Researcher: The target is the iron-binding protein IscA: MAISLTEAAAERVRTYLDARGKGVGLRVGVRKTGCNGFAYVVNYADEIEDGDVVFEQRGVKVVVDRTSLELIDGTEVDFVKEGLNEAFRFRNPNVTGECGCGESFSV

The starting nanobody, numbered sequentially along its chain, is: QVQLVESGGGLVQAGGSLRLSCAASGFTSSIDSMAWFRRAPGKEREFVAAIDWSSGSPFYTDSVKGRFTISRDHAKNTVSLQMNSLRPEDTAVYYCAALAWESETYQIPMYWGQGTRVTVSA

Co-folded model of the target and the binder:
């Protein structure tokens, strides 16, 4: 069971931590949406809490609470620049469809 | 919409000083931190300095420690970079950046200014 990062995603996390001057890594989770799917949630991780699972990829810690991990295990986290848009993108092998622009998923 | 506008770039001789400013507007959420990055011709963008918005605690890359000072002004929503003892190696486009939490996207967007050019002649 693992969450992976591309080099682009790892570089973006390092840029975030530099610009913030603190933090231990990237927190990735999910939130239920109104389309009967889930959306990814990305934030800093300042601490590792009870119920967290930590993956270390390309020198960067990825922190996921155990409940969210059940839905996103095996996901590759990428970072993409498309014109003016920059965002983390998620490639989850358990997903058979995406809602909208790929920010939501169903399992 | 969020805007970051840099100013203060220009041409200066080695050993000289410049002060960069970045004005932030259009944020609907709290700024977490602001930073300066730079890109020299043919190089990747690199970190220069950052400041925690609430505390004012600064961080610097090693090559600028003791020469550059980052500061912020809450009232004007600006961050500044005082650059002293400039070297030709400091020649780059300098970019202002801001981190703010966006509840609508569930991500931590990084906002960037357009850049201001700094040229340090020998």

Modeller: Every structure and every effect on binding here is a computed prediction rather than a measurement.

Researcher: What does Asp52Arg, in the binder's CDR2, do to the strength of the complex?

Modeller: It is predicted to weaken it, so the starting design remains the baseline. Asp52 only grazes target Lys22, and the variant has no reliable pose. Putting a positive charge near that lysine may cost something in this setting.

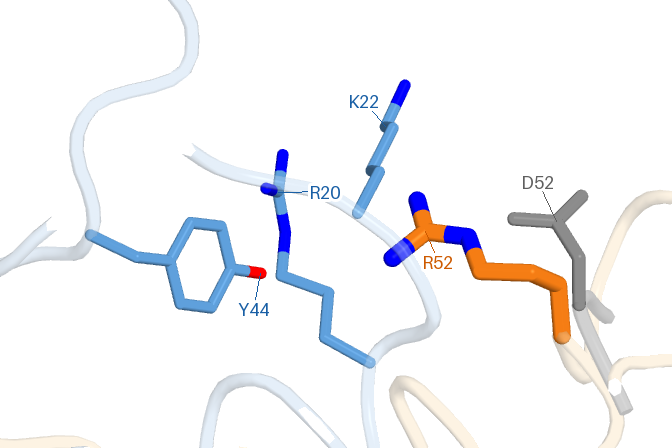
Asp52Arg near target Arg20, Lys22 and Tyr44, with the old side chain gray, the new one orange and target residues blue. Only one of the repeated predictions is pictured each time, with dashes for its possible hydrogen bonds; the text counts only contacts that most of the models share.

Researcher: Is binding preserved, improved or reduced following Met110Trp in CDR3?

Modeller: Reduced, in the prediction. Met110 lies against Arg12, Thr15 and Tyr16 on a target helix. The variant cannot be placed with confidence, but a rigid indole probably fits that surface less well than flexible methionine, which stays.

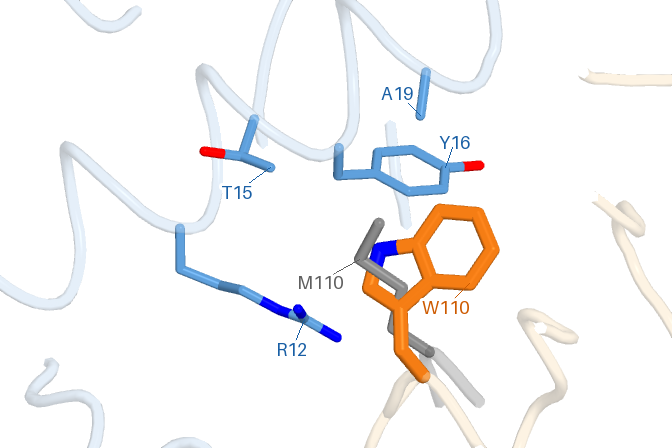
Met110Trp beside target Arg12, Thr15, Tyr16 and Ala19.

Researcher: Give me a call on Ala50Leu in CDR2: keep, cut or indifferent?

Modeller: Cut; predicted binding worsens. Binder Ala50 meets target Ala19, a close approach between two small residues. Leucine leaves the pose uncertain, plausibly because it needs more room than the helix allows.

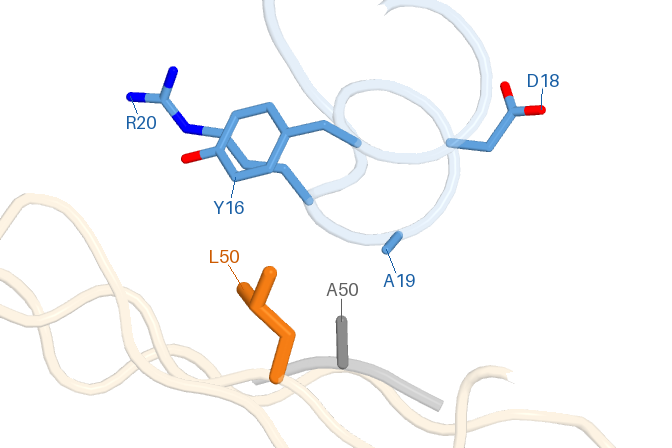
Ala50Leu beside target Tyr16, Asp18, Ala19 and Arg20.

Researcher: Which direction does affinity move with Ile108Pro in CDR3?

Modeller: Upward, as modelled, and this becomes the baseline. Ile108 rests on target Tyr16, Val42, Asn43 and Tyr44, and its backbone hydrogen-bonds to Tyr16. Proline retains that bond and the packing against Asn43 and Tyr44. It adds no contact, so the benefit may come from its ring holding the loop in a suitable shape.

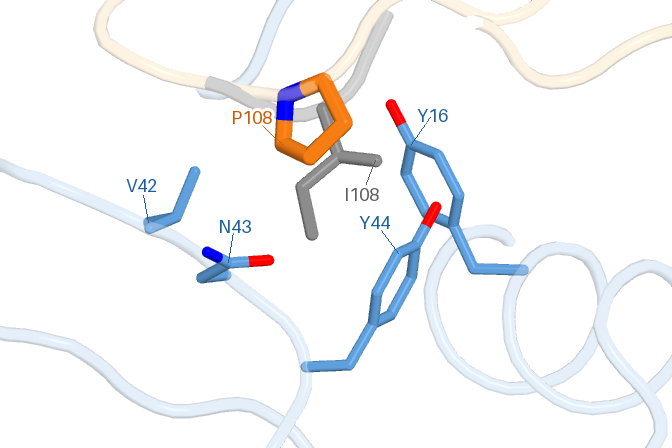
Ile108Pro with target Tyr16, Val42, Asn43 and Tyr44.

Researcher: Can the Ala50Lys variant out-bind that baseline?

Modeller: No, it is predicted to fall far short, so alanine stays. The snug contact with target Ala19 gives way to an unresolved pose. Lysine probably crowds the site as leucine would, with the added cost of burying a charge.

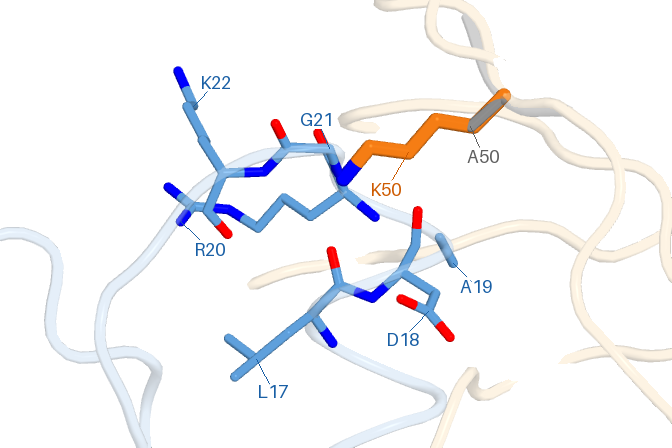
Ala50Lys laid onto the earlier design's pose, beside target residues Leu17 through Lys22.

Researcher: How do Gln107Tyr and Met110Gln, both in CDR3, change affinity?

Modeller: They are expected to lower it sharply, and both are dropped. Gln107 contacts target Val42, Ala87 and Phe88 and hydrogen-bonds to the Phe88 backbone, while Met110 covers the helix. No dependable pose emerges. Tyrosine may forfeit the bond and polar glutamine may pack poorly, but this round cannot separate their effects.

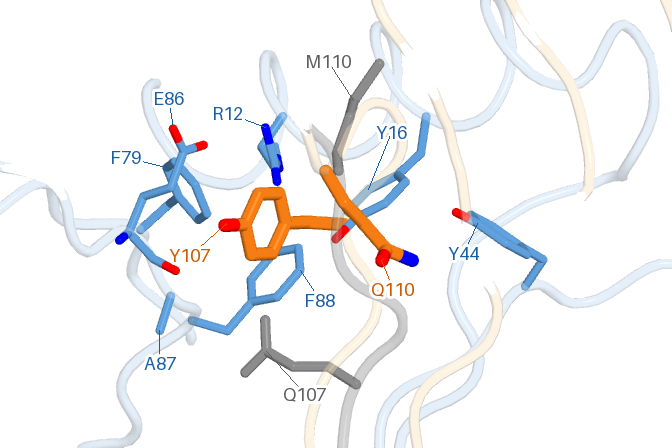
Gln107Tyr and Met110Gln laid onto the earlier design's pose, with target Arg12, Tyr16, Ala87 and Phe88.

Researcher: What does Leu99Ile in CDR3 do to the strength of the complex?

Modeller: Nothing notable is predicted, so leucine stays. Both isomers touch target Tyr16, Ala19 and Arg20. Isoleucine gives up leucine's contact with target Tyr44, which suggests that this extra reach matters little.

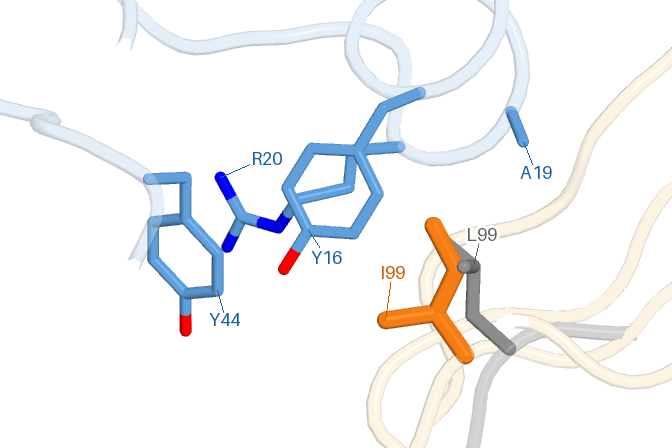
Leu99Ile with target Tyr16, Ala19, Arg20 and Tyr44.

Researcher: Is binding preserved, improved or reduced following Gln107Ile?

Modeller: Predicted binding is reduced, and glutamine is retained. The variant's placement is doubtful, but isoleucine's side chain cannot hydrogen-bond to the backbone of target Phe88. Hydrophobic contact with target Val42, Ala87 and Phe88 may be insufficient without that amide.

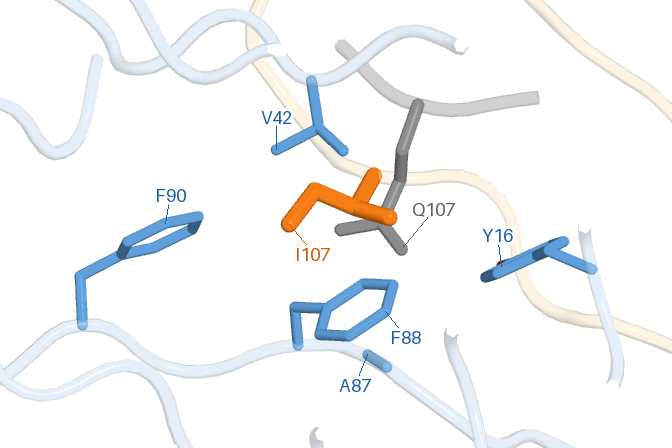
Gln107Ile with target Val42, Ala87, Phe88 and Phe90.

Researcher: Keep, cut or indifferent on Ser33Asn in CDR1 together with Asp52Arg?

Modeller: Keep; modelled binding improves, and both enter the baseline. Ser33 hydrogen-bonds to the backbone of target Ala19, whereas Asn33 reaches the backbones of both Ala19 and Arg20. Arg52 makes no steady contact, where aspartate brushed target Lys22. Binder Phe47 gains packing against target Ala19, and binder Phe59 against Ala19 and Arg20. In exchange, binder Asp32 loses its salt bridge to target Arg20, and binder Pro108 its backbone bond to target Tyr16.

Since Asp52Arg alone fares worse on the starting design, asparagine is the likelier contributor, though it is never tried separately.

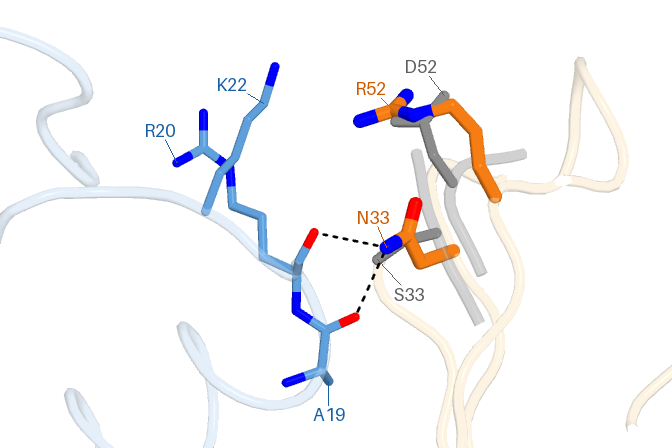
Ser33Asn and Asp52Arg with target Ala19, Arg20 and Lys22.

Researcher: Which way does affinity move with Pro109Gly in CDR3?

Modeller: Steeply upward in the prediction, making this the baseline. Proline skims target Arg12 and Tyr16, and glycine skims only Tyr16, so local contacts explain little. Elsewhere, binder Thr105 now settles against target Ala87, and binder Arg45 no longer sits near the like charge of target Lys81. Glycine's backbone freedom may let the loop seat better.

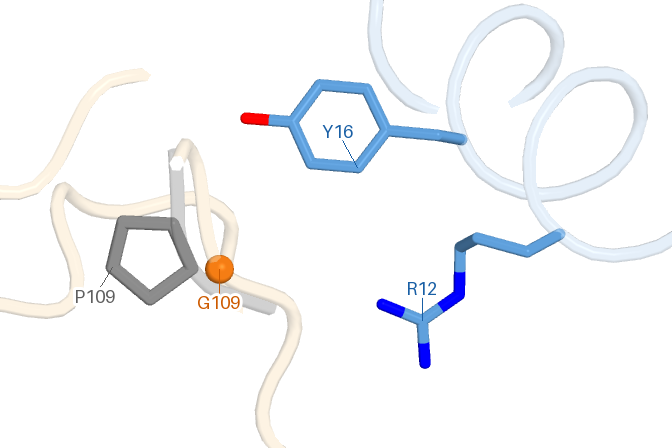
Pro109Gly beside target Arg12 and Tyr16.

Researcher: Can Gly109Asp out-bind the glycine version?

Modeller: No, its computed binding falls far short, and glycine stays. Aspartate adds only glancing contacts with target Arg12 and Glu86 to the one with Tyr16. The pose shifts, parting binder Thr105 from target Ala87 and binder Pro108 from target Asn43. Lost flexibility or repulsion from Glu86 could be responsible.

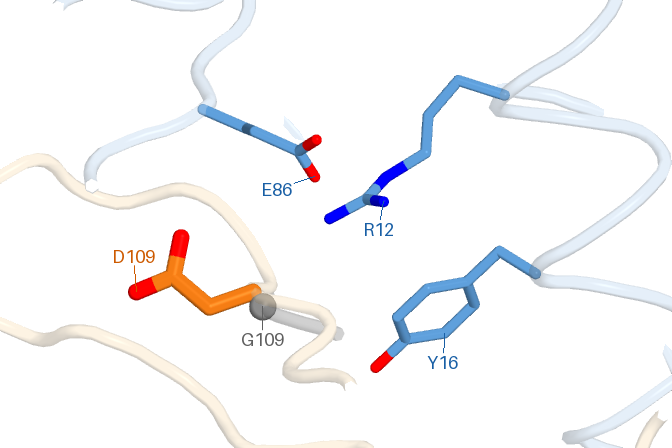
Gly109Asp beside target Arg12, Tyr16 and Glu86.

Researcher: How does the CDR3 pair Glu104Tyr and Met110Leu change affinity?

Modeller: It is expected to leave it about unchanged, so neither is carried forward. Glu104 hardly reaches target Asn85, and tyrosine finds no lasting partner. Leu110 preserves methionine's packing against target Arg12, Thr15 and Tyr16, and its backbone gains a hydrogen bond to Arg12. A similarly sized aliphatic residue seems acceptable there, at least in this pairing.

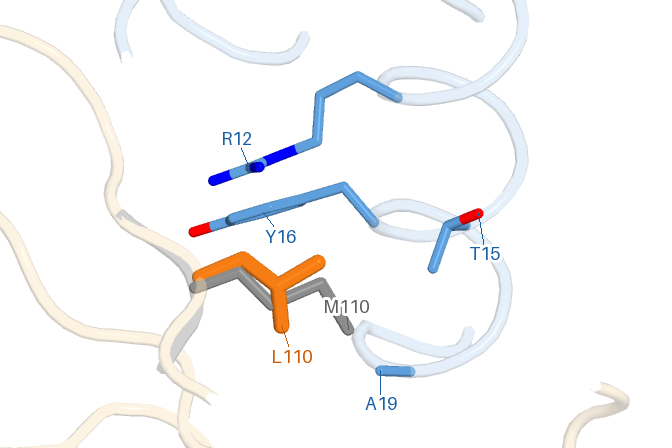
Met110Leu with target Arg12, Thr15, Tyr16 and Ala19.

Researcher: What do Ala100Glu and Met110Gln, also in CDR3, do to the complex?

Modeller: They are predicted to weaken it greatly, and the baseline stands. Ala100 lightly touches target Tyr16, which Met110 also covers, and the variant finds no convincing pose. Charged and polar groups may be unwelcome around that ring. Both pairs containing Met110Gln fare badly, which casts suspicion on it without isolating it.

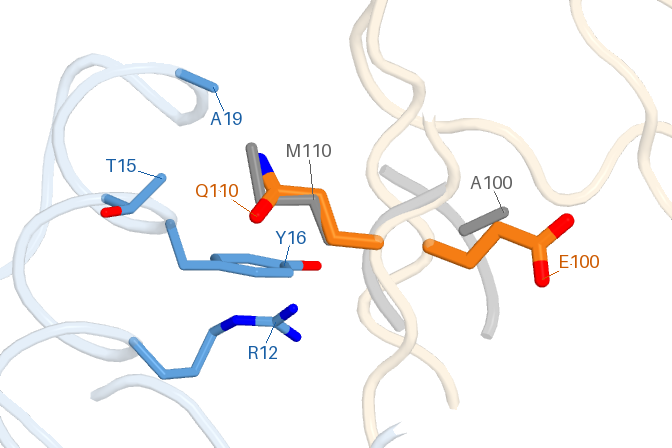
Ala100Glu and Met110Gln laid onto the earlier design's pose, with target Arg12, Thr15, Tyr16 and Ala19.

Researcher: Is binding preserved, improved or reduced following Phe59Trp in CDR2?

Modeller: Preserved, as modelled, and phenylalanine stays. Either ring lies over target Ala19, Arg20 and Gly21. Tryptophan adds a hydrogen bond to the backbone of target Asp18, but binder Phe47 loses contact with Ala19, so gain and loss may cancel.

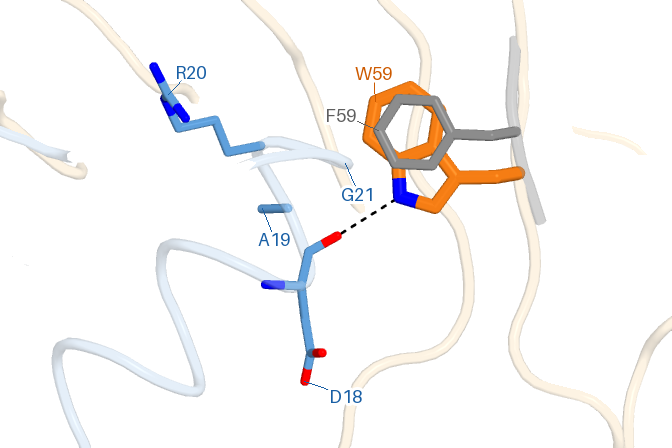
Phe59Trp with target Asp18, Ala19, Arg20 and Gly21.

Researcher: What is your call on Asn33Pro?

Modeller: Cut; predicted binding is far worse. Asn33 hydrogen-bonds to the target backbone at Ala19 and Arg20, where the helix ends. The variant has no trustworthy pose, but proline cannot donate such bonds and may also distort CDR1.

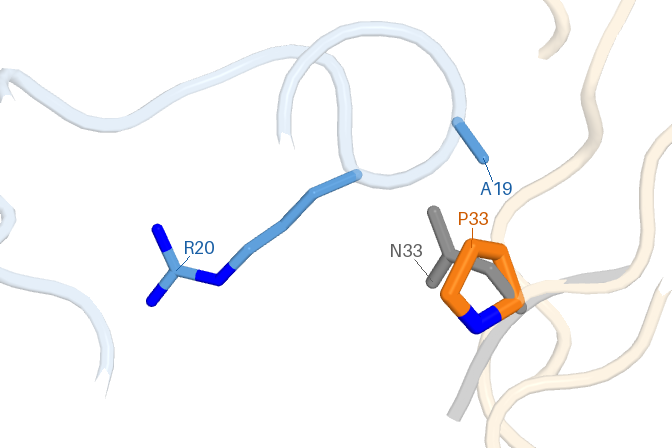
Asn33Pro laid onto the earlier design's pose, beside target Ala19 and Arg20.

Researcher: Where does affinity go with Leu99Met plus Met110Trp?

Modeller: Far downward, by prediction, so neither is adopted. Leu99 contacts target Tyr16, Ala19 and Arg20, and Met110 adjoins it along the same helix. With both replaced, the binding geometry is unclear. Tryptophan is already unfavorable alone on the starting design, while the share due to Leu99Met is unknown.

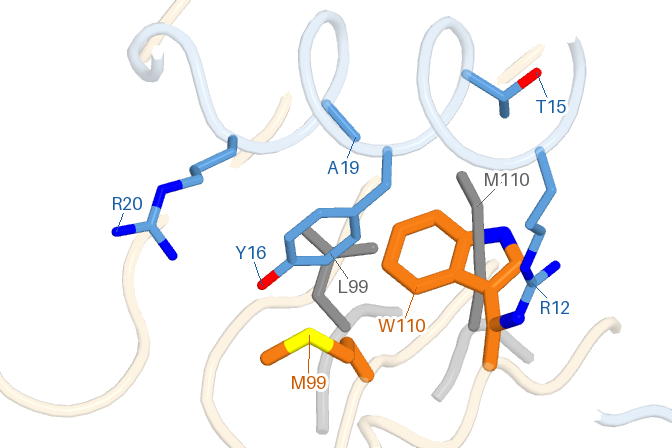
Leu99Met and Met110Trp with target Arg12, Thr15, Tyr16, Ala19 and Arg20.

Researcher: Can a variant with Ala50Lys and Gly109Tyr out-bind the baseline?

Modeller: No, it is predicted to trail far behind, and both are discarded. Ala50 sits against target Ala19 and Gly109 just reaches target Tyr16, while the larger replacements yield no settled pose. Ala50Lys could account for the loss, given its earlier showing, so this says little about tyrosine itself.

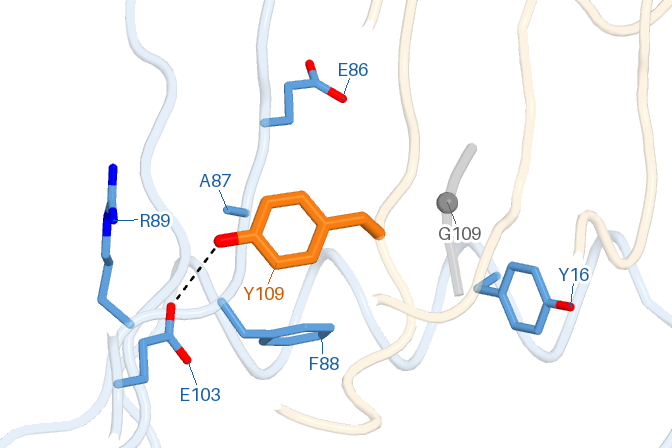
Gly109Tyr with target Tyr16, Glu86, Ala87 and Phe88.

Researcher: How does Pro108Leu change affinity?

Modeller: It is expected to lower it greatly, so proline stays. In this baseline, Pro108 nestles against target Tyr16, Val42, Asn43 and Tyr44, whereas the leucine variant cannot be reliably positioned. With isoleucine also ranking below proline, the ring's compact shape and backbone restraint probably matter more than hydrophobic bulk.

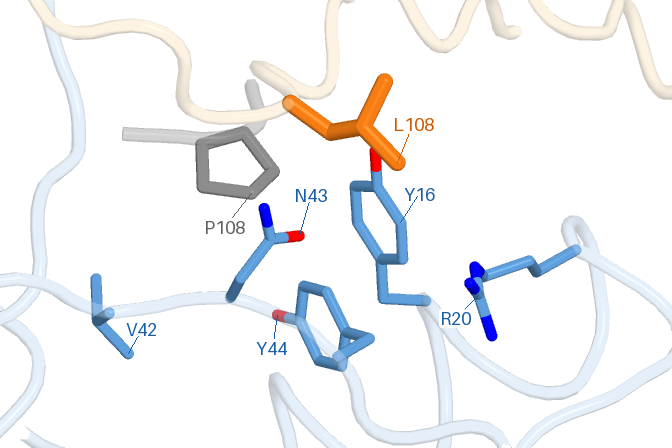
Pro108Leu laid onto the earlier design's pose, with target Tyr16, Val42, Asn43 and Tyr44.

Researcher: Which design ranks highest overall?

Modeller: The one carrying the substitutions Ser33Asn, Asp52Arg, Ile108Pro and Pro109Gly. It has a confidently modelled interface and is predicted to bind far better than the start: QVQLVESGGGLVQAGGSLRLSCAASGFTSSIDNMAWFRRAPGKEREFVAAIRWSSGSPFYTDSVKGRFTISRDHAKNTVSLQMNSLRPEDTAVYYCAALAWESETYQPGMYWGQGTRVTVSA

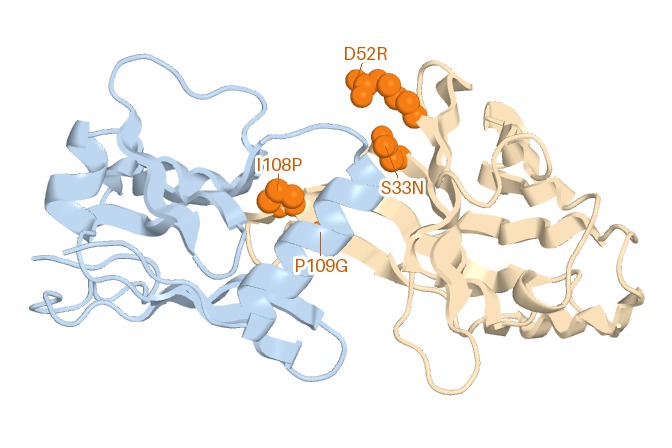
The whole final complex, with the target pale blue, the binder pale orange and side chains that differ from the start as orange spheres.

Researcher: What does this target want from a binder?

Modeller: The predictions favor close, largely nonpolar packing along the target helix from Arg12 to Arg20. Target Ala19 is surrounded by binder Ala35, Phe37, Phe47, Ala50, Phe59 and Leu99, while binder Asn33 hydrogen-bonds to the backbone at the helix's end. Binder position 50 does best small, 59 accepts phenylalanine or tryptophan, and 99 takes leucine or isoleucine. Position 110 suits methionine and probably leucine.

Against the neighboring target strands, they favor glutamine at binder position 107 for its bond to the Phe88 backbone, then proline at 108 and glycine at 109, apparently for loop shape. Binder Arg52 has no demonstrated benefit of its own and ends up near the like charge of target Lys22.

They disfavor bulk or charge at 50, proline at 33, isoleucine at 107, leucine at 108, aspartate at 109 and tryptophan at 110. Glutamine at 110 is suspect too, though only from paired substitutions.